# Nanobody substitutions against an Acidocella response regulator receiver protein

Target, a response regulator receiver protein from Acidocella: MAESRPLVLVHSDEEPVGQALRFALALEGVEVGLCASGSALLARRDLSLAVCLVLRHAPPQLDGCALAALVRQAGVAARVLLLAPSLSPQMQAQARAAGVWLVLETPVQGDVLVETIVACVPGRRDYVESLKEQTG

Starting nanobody (the binder), numbered sequentially along the chain: QVQLQESGGGLVQPGGSLRLSCAASGTDDPIILMGWYRQAPGKERELVASITFRGRTKYAESVEGRFTISRDNVKNTLYLQMNSLKPEDTAMYYCRDDIRRSWGQGTQVTVSS

Predicted structure:
């Protein structure tokens, strides 16, 4: 089977955690590109092919909202998932203004992160319902 | 803004059943992690059951085997089937989007003879 798998790019803050996420999403038919930095993510040749981007926000050293805005300026249509230290109204407003789809408060449980990424992939809403009908 | 509206509460005798519904509006996107919570008078709000986008469930020990959580991702609706109800289940029941931390207004369940 030569079908392309949906691509998700992830700003990983820890290599073992990033590899575990890649493995878990491979089981869901999702290809994961791990990026060590925002610069590495922006430099990827396949950036415009991604359906979901997982970005870290850890101010003051890591401005994930600024990275999201740069992605939007580049015309990338991917849904942006932001991992942030809080869900304050100010944080959520900043993220929305930057084009972020959804904010998850860190630390994020691995199963919640996988669930959220799978939901980013177009058409997966129907897939989950099909599985549920078979088992319910 | 996600808006959540519960329905289906009421007065029921011990041993009876109720089915709660929670309709989510204000978004076409799936809600990733949803839960039912309850709060009895004078007590803290507690998790009753939760369900993920892929259908994985968790239940409080006190309701396991009696309550069933389910969801319809197309309608963005969450359900709680409550069987074998006990007076201890009397509480205000709330649905919640656990990712966005958005609450519904609640629906009262009262179990008494």
């Amino acid at each position: 089977m030569a079908e392309s798998r949906p691509l998700v790019l992830v700003h990983s803050d820890e290599e073992p955690v990033g590899q575990a996420l890649r493995f878990a999403l491979a089981l869901e038919g999702v290809e994961v590109g791990l990026c060590a930095s925002g610069s590495a993510l922006l430099a990827r040749r396949d950036l415009s092919l991604a359906v979901c981007l997982v970005l870290r926000h850890a101010p003051p050293q890591l401005d994930g909202c600024a990275l999201a805005a740069l992605v939007r300026q580049a015309g990338v249509a991917a849904r942006v998932l932001l991992l942030a230290p809080s869900l304050s109204p100010q944080m959520q407003a900043q993220a929305r203004a930057a084009g972020v789809w959804l904010v998850l408060e860190t630390p994020v449980q691995g199963d919640v992160l996988v669930e959220t990424i799978v939901a980013c992939v177009p058409g997966r809403r129907d897939y989950v319902e099909s599985l549920k009908e078979q088992t319910g | 803004q996600v808006q959540l509206q519960e329905s289906g509460g009421g007065l029921v005798q011990p041993g009876g059943s109720l089915r709660l519904s929670c309709a989510a509006s204000g978004t076409d996107d799936p809600i990733i992690l949803m839960g039912w919570y309850r709060q009895a008078p004078g007590k803290e709000r507690e998790l009753v059951a939760s369900i993920t986008f892929r259908g994985r469930t968790k239940y409080a020990e006190s309701v396991e085997g009696r309550f069933t959580i389910s969801r319809d991702n197309v309608k963005n609706t969450l359900y709680l089937q409550m069987n074998s109800l006990k007076p201890e289940d009397t509480a205000m029941y709330y649905c919640r989007d656990d990712i966005r931390r958005s609450w519904g207004q609640g629906t009262q369940v009262t179990v008494s003879s």

All structures and binding changes described here are computational predictions, and none was measured in the lab.

## Variant 1: F53L

F53L is annotated as preserving predicted affinity. In the starting design, which is the first reference, CDR2 residue Phe53 lies against the target's Ala119, Arg124, Arg125 and Val128, and its backbone hydrogen-bonds to target Glu115. Leucine is smaller but still hydrophobic, so it may cover part of the same surface. The variant cannot be placed reliably on the target, which leaves that explanation untested. The reference is unchanged.

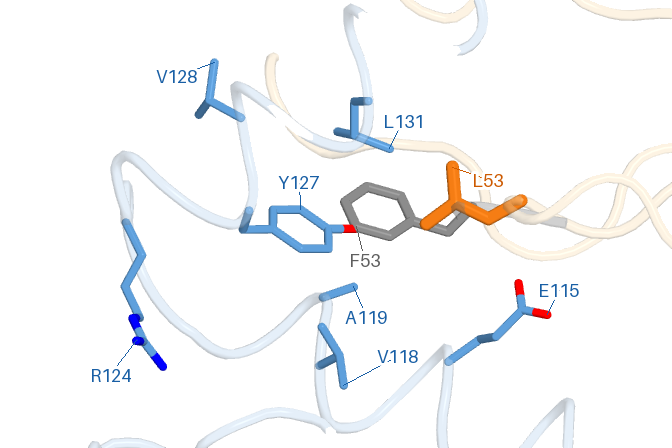
F53L near target Glu115, Ala119, Arg124 and Val128, with the old side chain in gray, the new one in orange and target residues in blue. Throughout, dashed lines are the polar contacts of just the one model drawn; the text goes by what most predictions agree on, which may be fewer bonds.

## Variant 2: D29N/I99Q

Predicted binding strength for D29N/I99Q seems lower than for the reference. Asp29 in CDR1 forms a salt bridge with target Arg79 and both touches and hydrogen-bonds to target Trp101. Ile99 in CDR3 rests on the target's strand residues Leu102 and Leu104.

Asparagine removes a charge, and glutamine brings a polar amide to a hydrophobic patch. Either could matter, but the substitutions come together and the new contacts are uncertain. Neither is carried forward.

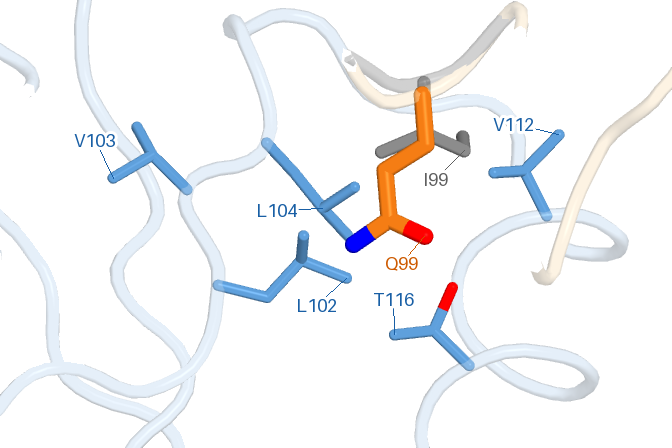
I99Q near target Leu102 and Leu104, with the variant laid onto the earlier design's pose.

## Variant 3: R101V

In summary, R101V is a predicted setback. The binder's Arg101, in CDR3, lies against target Leu87 and forms a salt bridge with target Glu105. Valine is short and uncharged, so it cannot make that ion pair and may not reach the leucine. This is a likely cause, although the model gives the variant no dependable placement. Arg101 stays.

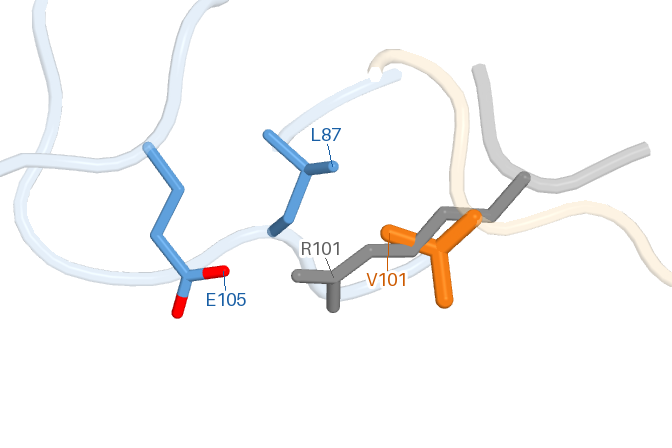
R101V beside target Leu87 and Glu105.

## Variant 4: G55Y

G55Y is annotated as enhancing predicted affinity. Gly55 in CDR2 has no side chain and makes no consistent contact with the target. Tyr55 lies along a target helix, against Val128, Glu129 and Lys132, and hydrogen-bonds to Glu129. The binder's framework residue Asn73 also gains a hydrogen bond to Glu129.

Tyrosine probably suits this mixed surface because its ring can cover valine and the carbon stems of charged side chains while also offering a polar group. This variant becomes the reference.

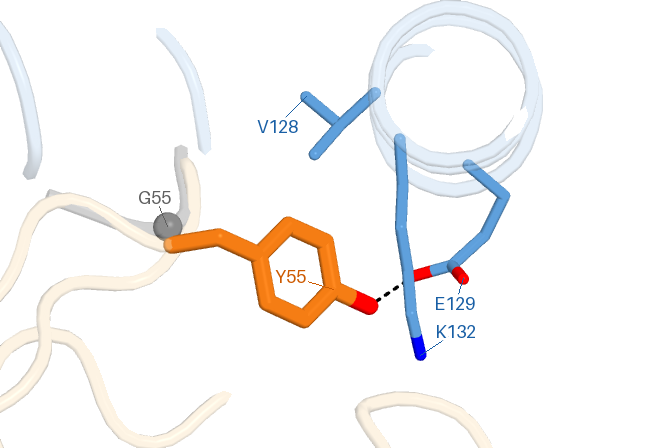
G55Y alongside target Val128, Glu129 and Lys132.

## Variant 5: P30V/R54F

Modelled binding for P30V/R54F seems stronger than for the reference. In CDR2, Arg54 forms salt bridges with target Glu28 and Glu115 and touches target Val128. Phe54 gives up the salt bridges but lies against all of these residues, extends to target Val118 and Leu131, and keeps the backbone hydrogen bond to Glu115.

In CDR1, Pro30 rests on target Ala119, whereas Val30 only grazes Ala119 and Arg125. The binder also loses contact from Ile32 to target Glu115, and from Phe53 and Asn73 to target Arg125. Burying the ring among hydrophobic helix residues may outweigh these losses, but neither substitution is tested alone. Both enter the reference.

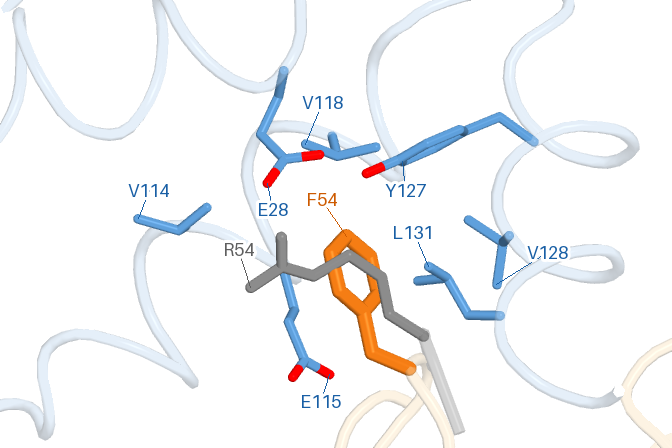
R54F among target Glu28, Glu115, Val118, Val128 and Leu131.

## Variant 6: T52N/F54W

The prediction for T52N/F54W amounts to a large setback. Thr52 in CDR2 touches and hydrogen-bonds to target Glu115, and Phe54 occupies the neighbouring hydrophobic patch. Asparagine changes the position of the hydrogen-bonding group, while tryptophan may be too bulky for the space between target Val118, Val128 and Leu131. No trustworthy complex emerges to distinguish these possibilities, and both substitutions are dropped.

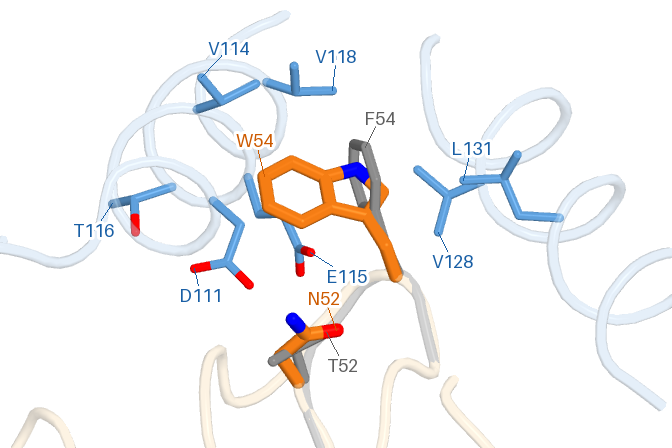
F54W and T52N near target Glu115, Val118, Val128 and Leu131, with the variant laid onto the earlier design's pose.

## Variant 7: R101K

R101K is annotated as affinity-preserving in the model. Like arginine, the binder's Lys101 touches target Leu87 and forms a salt bridge with target Glu105. Taken with the valine result, this suggests that the site needs a long, positively charged side chain, with no special requirement for arginine. The reference keeps Arg101.

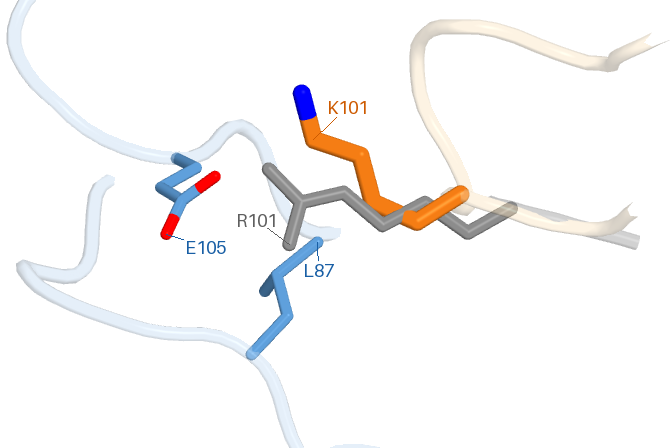
R101K beside target Leu87 and Glu105.

## Variant 8: F53V/R100Y

Expected binding strength for F53V/R100Y is far lower than for the reference. Phe53 now contacts target Glu115, Ala119 and Val128, and Arg100 in CDR3 lies against target Leu102. Valine is shorter than the tolerated leucine and branches next to the backbone, so it may fill the site poorly. Tyrosine replaces a flexible, charged side chain with a rigid ring. The variant's position is unresolved and the two effects cannot be separated. The reference stands.

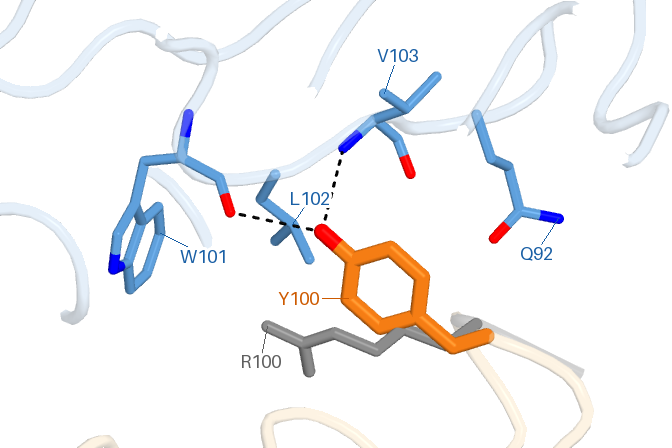
R100Y near target Gln92, Trp101 and Leu102.

## Variant 9: F53Y/F54V

Overall, F53Y/F54V is a large predicted setback. Tyrosine adds a hydroxyl to the ring that meets target Ala119 and Val128. Valine removes the adjacent ring, which spans target Glu28, Glu115, Val118, Val128 and Leu131. Leaving that patch underfilled is a plausible cost, but this pair alone cannot establish it, and the model does not settle on a binding mode. Neither substitution is kept from this variant.

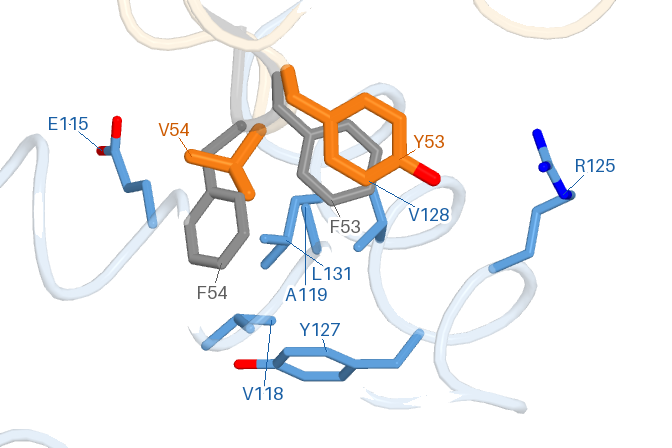
F54V and F53Y near target Glu115, Val118, Ala119, Val128 and Leu131.

## Variant 10: Y55H/R100K

Y55H/R100K is annotated as sharply lowering predicted affinity. Histidine is shorter and more polar than Tyr55, so it may fail to cover target Val128 and Lys132 or to reach Glu129. Lysine retains the charge of Arg100 but changes the shape of the side chain beside target Leu102. With no reliable structure for the pair, either substitution could be responsible. The reference keeps Tyr55 and Arg100.

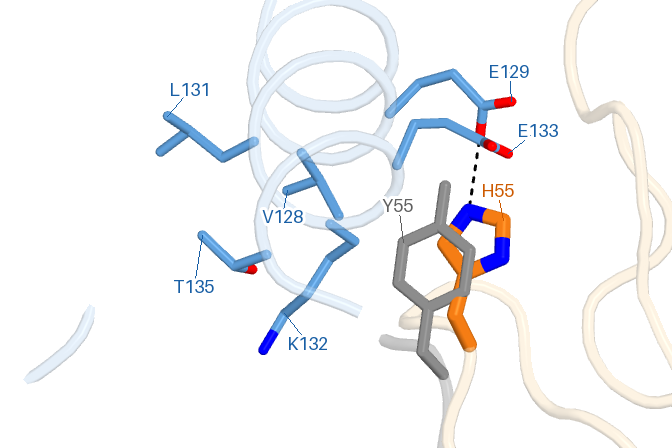
Y55H near target Val128, Glu129 and Lys132.

## Variant 11: D28E

Computed binding strength for D28E seems level with the reference. The binder's Asp28, in CDR1, only brushes target Arg125, and its glutamate replacement makes a backbone hydrogen bond to that residue. Arg56 in CDR2 also picks up a salt bridge with target Asp111. The substitution conserves charge at the edge of the interface, and the added contacts bring no clear benefit. Asp28 is retained.

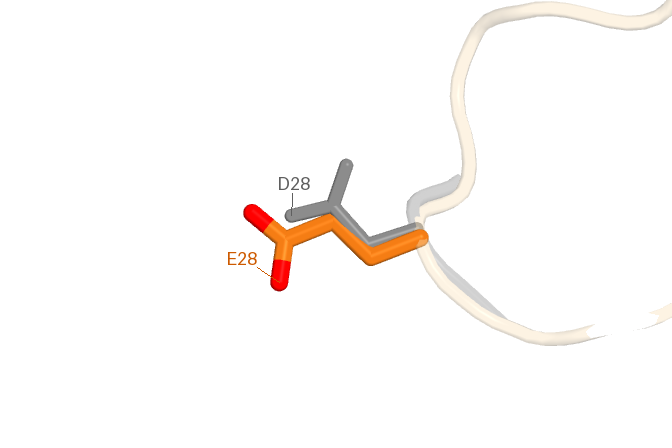
D28E, with no target residue close enough to be drawn.

## Variant 12: F53I/Y55G

In summary, F53I/Y55G is a major predicted setback. Glycine removes the Tyr55 side chain that meets target Val128, Glu129 and Lys132, undoing an earlier gain. Isoleucine, like valine, branches next to the backbone and may sit awkwardly against target Ala119 and Val128. The reversal probably contributes, but the variant's contacts are uncertain and isoleucine's share is unknown. The reference is unchanged.

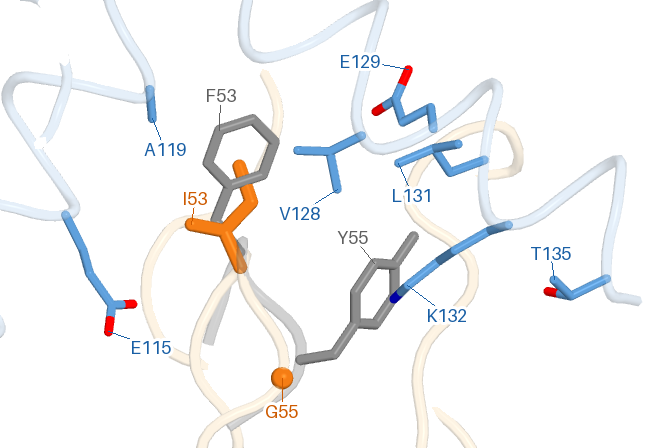
F53I and Y55G near target Glu115, Ala119, Val128, Glu129 and Lys132.

## Variant 13: F53L

On the current reference, F53L is again annotated as preserving predicted affinity. This time the contacts can be read. Leu53 keeps the backbone hydrogen bond to target Glu115 and still rests on target Ala119 and Val128, though it no longer lies against Glu115. Elsewhere, the binder's Arg56 gains a salt bridge with target Asp111, and Phe54 loses contact with target Glu28. An aromatic ring therefore appears optional at position 53. Phe53 stays in the reference.

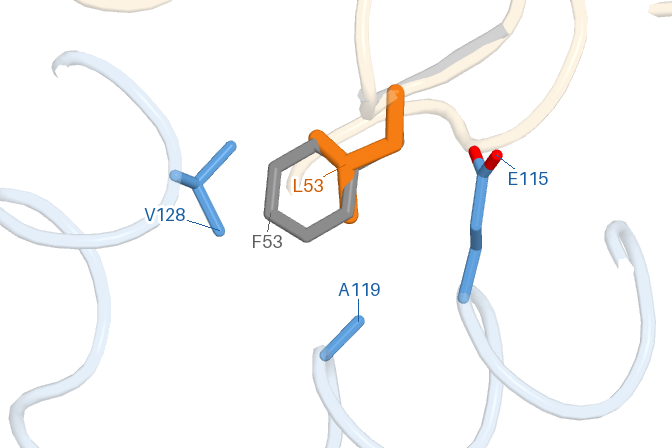
F53L beside target Glu115, Ala119 and Val128.

## Variant 14: I32T/Y55L

Predicted binding for I32T/Y55L is much weaker than for the reference. Ile32 in CDR1 rests on target Thr116, and threonine offers less hydrophobic surface there. Leucine at binder position 55 has neither a flat ring nor a hydroxyl to offer target Glu129. The complex is too uncertain to show which change matters. Every replacement of Tyr55 has fared badly, though always alongside another substitution. Both are discarded.

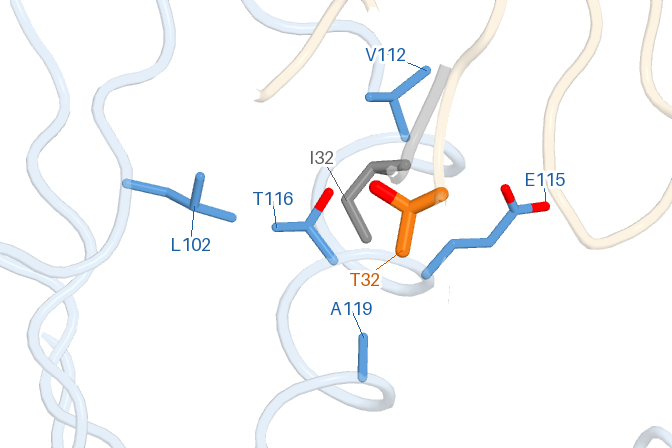
I32T near target Glu115, Thr116 and Ala119.

## Variant 15: V30K/F54L

V30K/F54L comes out as a predicted setback. Unlike the lightly engaged Val30, Lys30 rests on target Ala119 and hydrogen-bonds to its backbone, but it also puts a positive charge near target Arg79. Leu54 retains the contacts of Phe54 except the one with target Glu28.

The binder loses the salt bridge from Asp29 to target Arg79 and the hydrogen bond from Asn73 to target Glu129. Its Ile32 and Tyr55 gain contact with target Glu115 and Leu131, respectively, and Arg56 pairs with target Glu28. Charge repulsion, the smaller side chain at 54, or both may outweigh these additions. The reference stands.

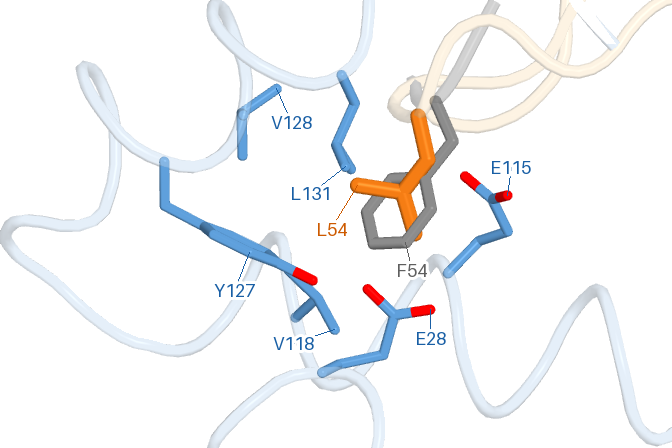
F54L among target Glu28, Glu115, Val118, Val128 and Leu131.

## Variant 16: F53Y

F53Y is annotated as affinity-enhancing in the model. Tyr53 keeps the backbone hydrogen bond to target Glu115 and the contacts with Ala119 and Val128, but no longer lies against Glu115. In CDR3, Arg100 gains a backbone hydrogen bond to target Gln92. The new hydroxyl has no evident partner, so the local contacts do not explain the gain.

Because F53Y is favorable alone on the same reference, the large loss with F53Y/F54V points to Val54 or its combination with Tyr53. This variant becomes the reference.

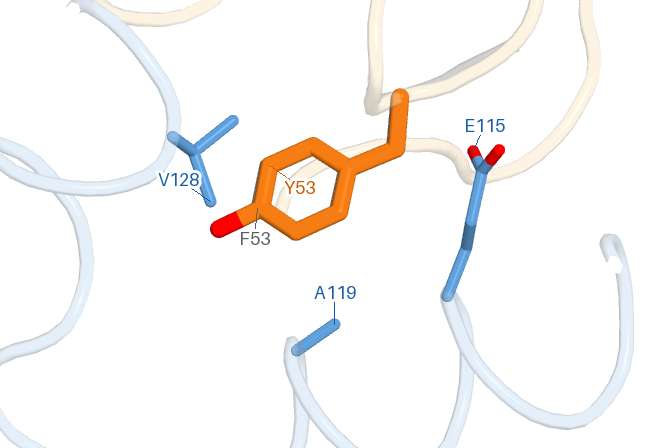
F53Y beside target Glu115, Ala119 and Val128.

## Variant 17: D29N/T52S

Expected binding strength for D29N/T52S seems higher than for the reference. Ser52 keeps the hydrogen bond that Thr52 makes to target Glu115. Asn29 loses the contacts of Asp29 with target Arg79 and Trp101, but the binder's neighbouring Asp28 takes over the salt bridge to Arg79. Binder Asn73 loses its hydrogen bond to target Glu129.

The handover may explain why removing the charge at 29 is tolerated, but it does not account for a gain, and neither substitution can be credited alone. It also makes I99Q the likelier cause of the loss with D29N/I99Q, although the background differs. Both substitutions are carried forward.

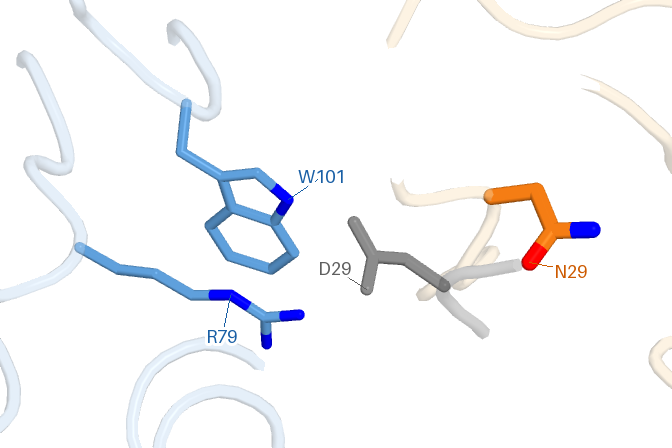
D29N near target Arg79 and Trp101.

## Final design

The best design overall is variant 17, which carries D29N/P30V/T52S/F53Y/R54F/G55Y relative to the start. Its predicted binding is far better than that of the starting nanobody, and its interface is modelled with confidence.

Final sequence: QVQLQESGGGLVQPGGSLRLSCAASGTDNVIILMGWYRQAPGKERELVASISYFYRTKYAESVEGRFTISRDNVKNTLYLQMNSLKPEDTAMYYCRDDIRRSWGQGTQVTVSS

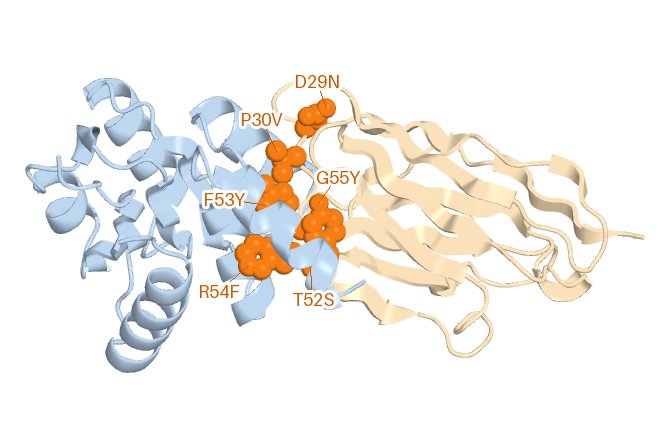
The whole final complex, with the target in pale blue, the binder in pale orange and the side chains that differ from the start as orange spheres.

## What the predictions favor against this target

The predictions favor a run of aromatic CDR2 residues against the target's helices. Tyrosine does best at binder position 53, over target Ala119 and Val128, and phenylalanine or leucine is tolerated. Phe54 covers the patch formed by target Val118, Val128 and Leu131. Tyr55 follows the helix from Val128 to Thr135 and hydrogen-bonds to Glu129. Target Glu115 anchors the loop through the backbone at 53 and 54, a small hydroxyl side chain at 52 and a salt bridge from Arg56, which also pairs with target Asp111.

In CDR3, the favored arrangement has hydrophobic Ile99 on target Leu102 and Leu104, Arg100 against Leu102, and arginine or lysine at 101 to meet target Glu105. In CDR1, Ile32 rests on target Thr116, Val30 touches target Trp101, and an aspartate at 28 or 29 pairs with target Arg79.

The clearest thing to avoid is a short, uncharged residue such as valine at binder position 101, followed by valine at 54. Other warnings rest only on paired substitutions: tryptophan or leucine at 54, valine or isoleucine at 53, asparagine at 52, replacement of Tyr55 or Arg100, polar residues at 32 or 99, and a positive charge at 30 close to target Arg79.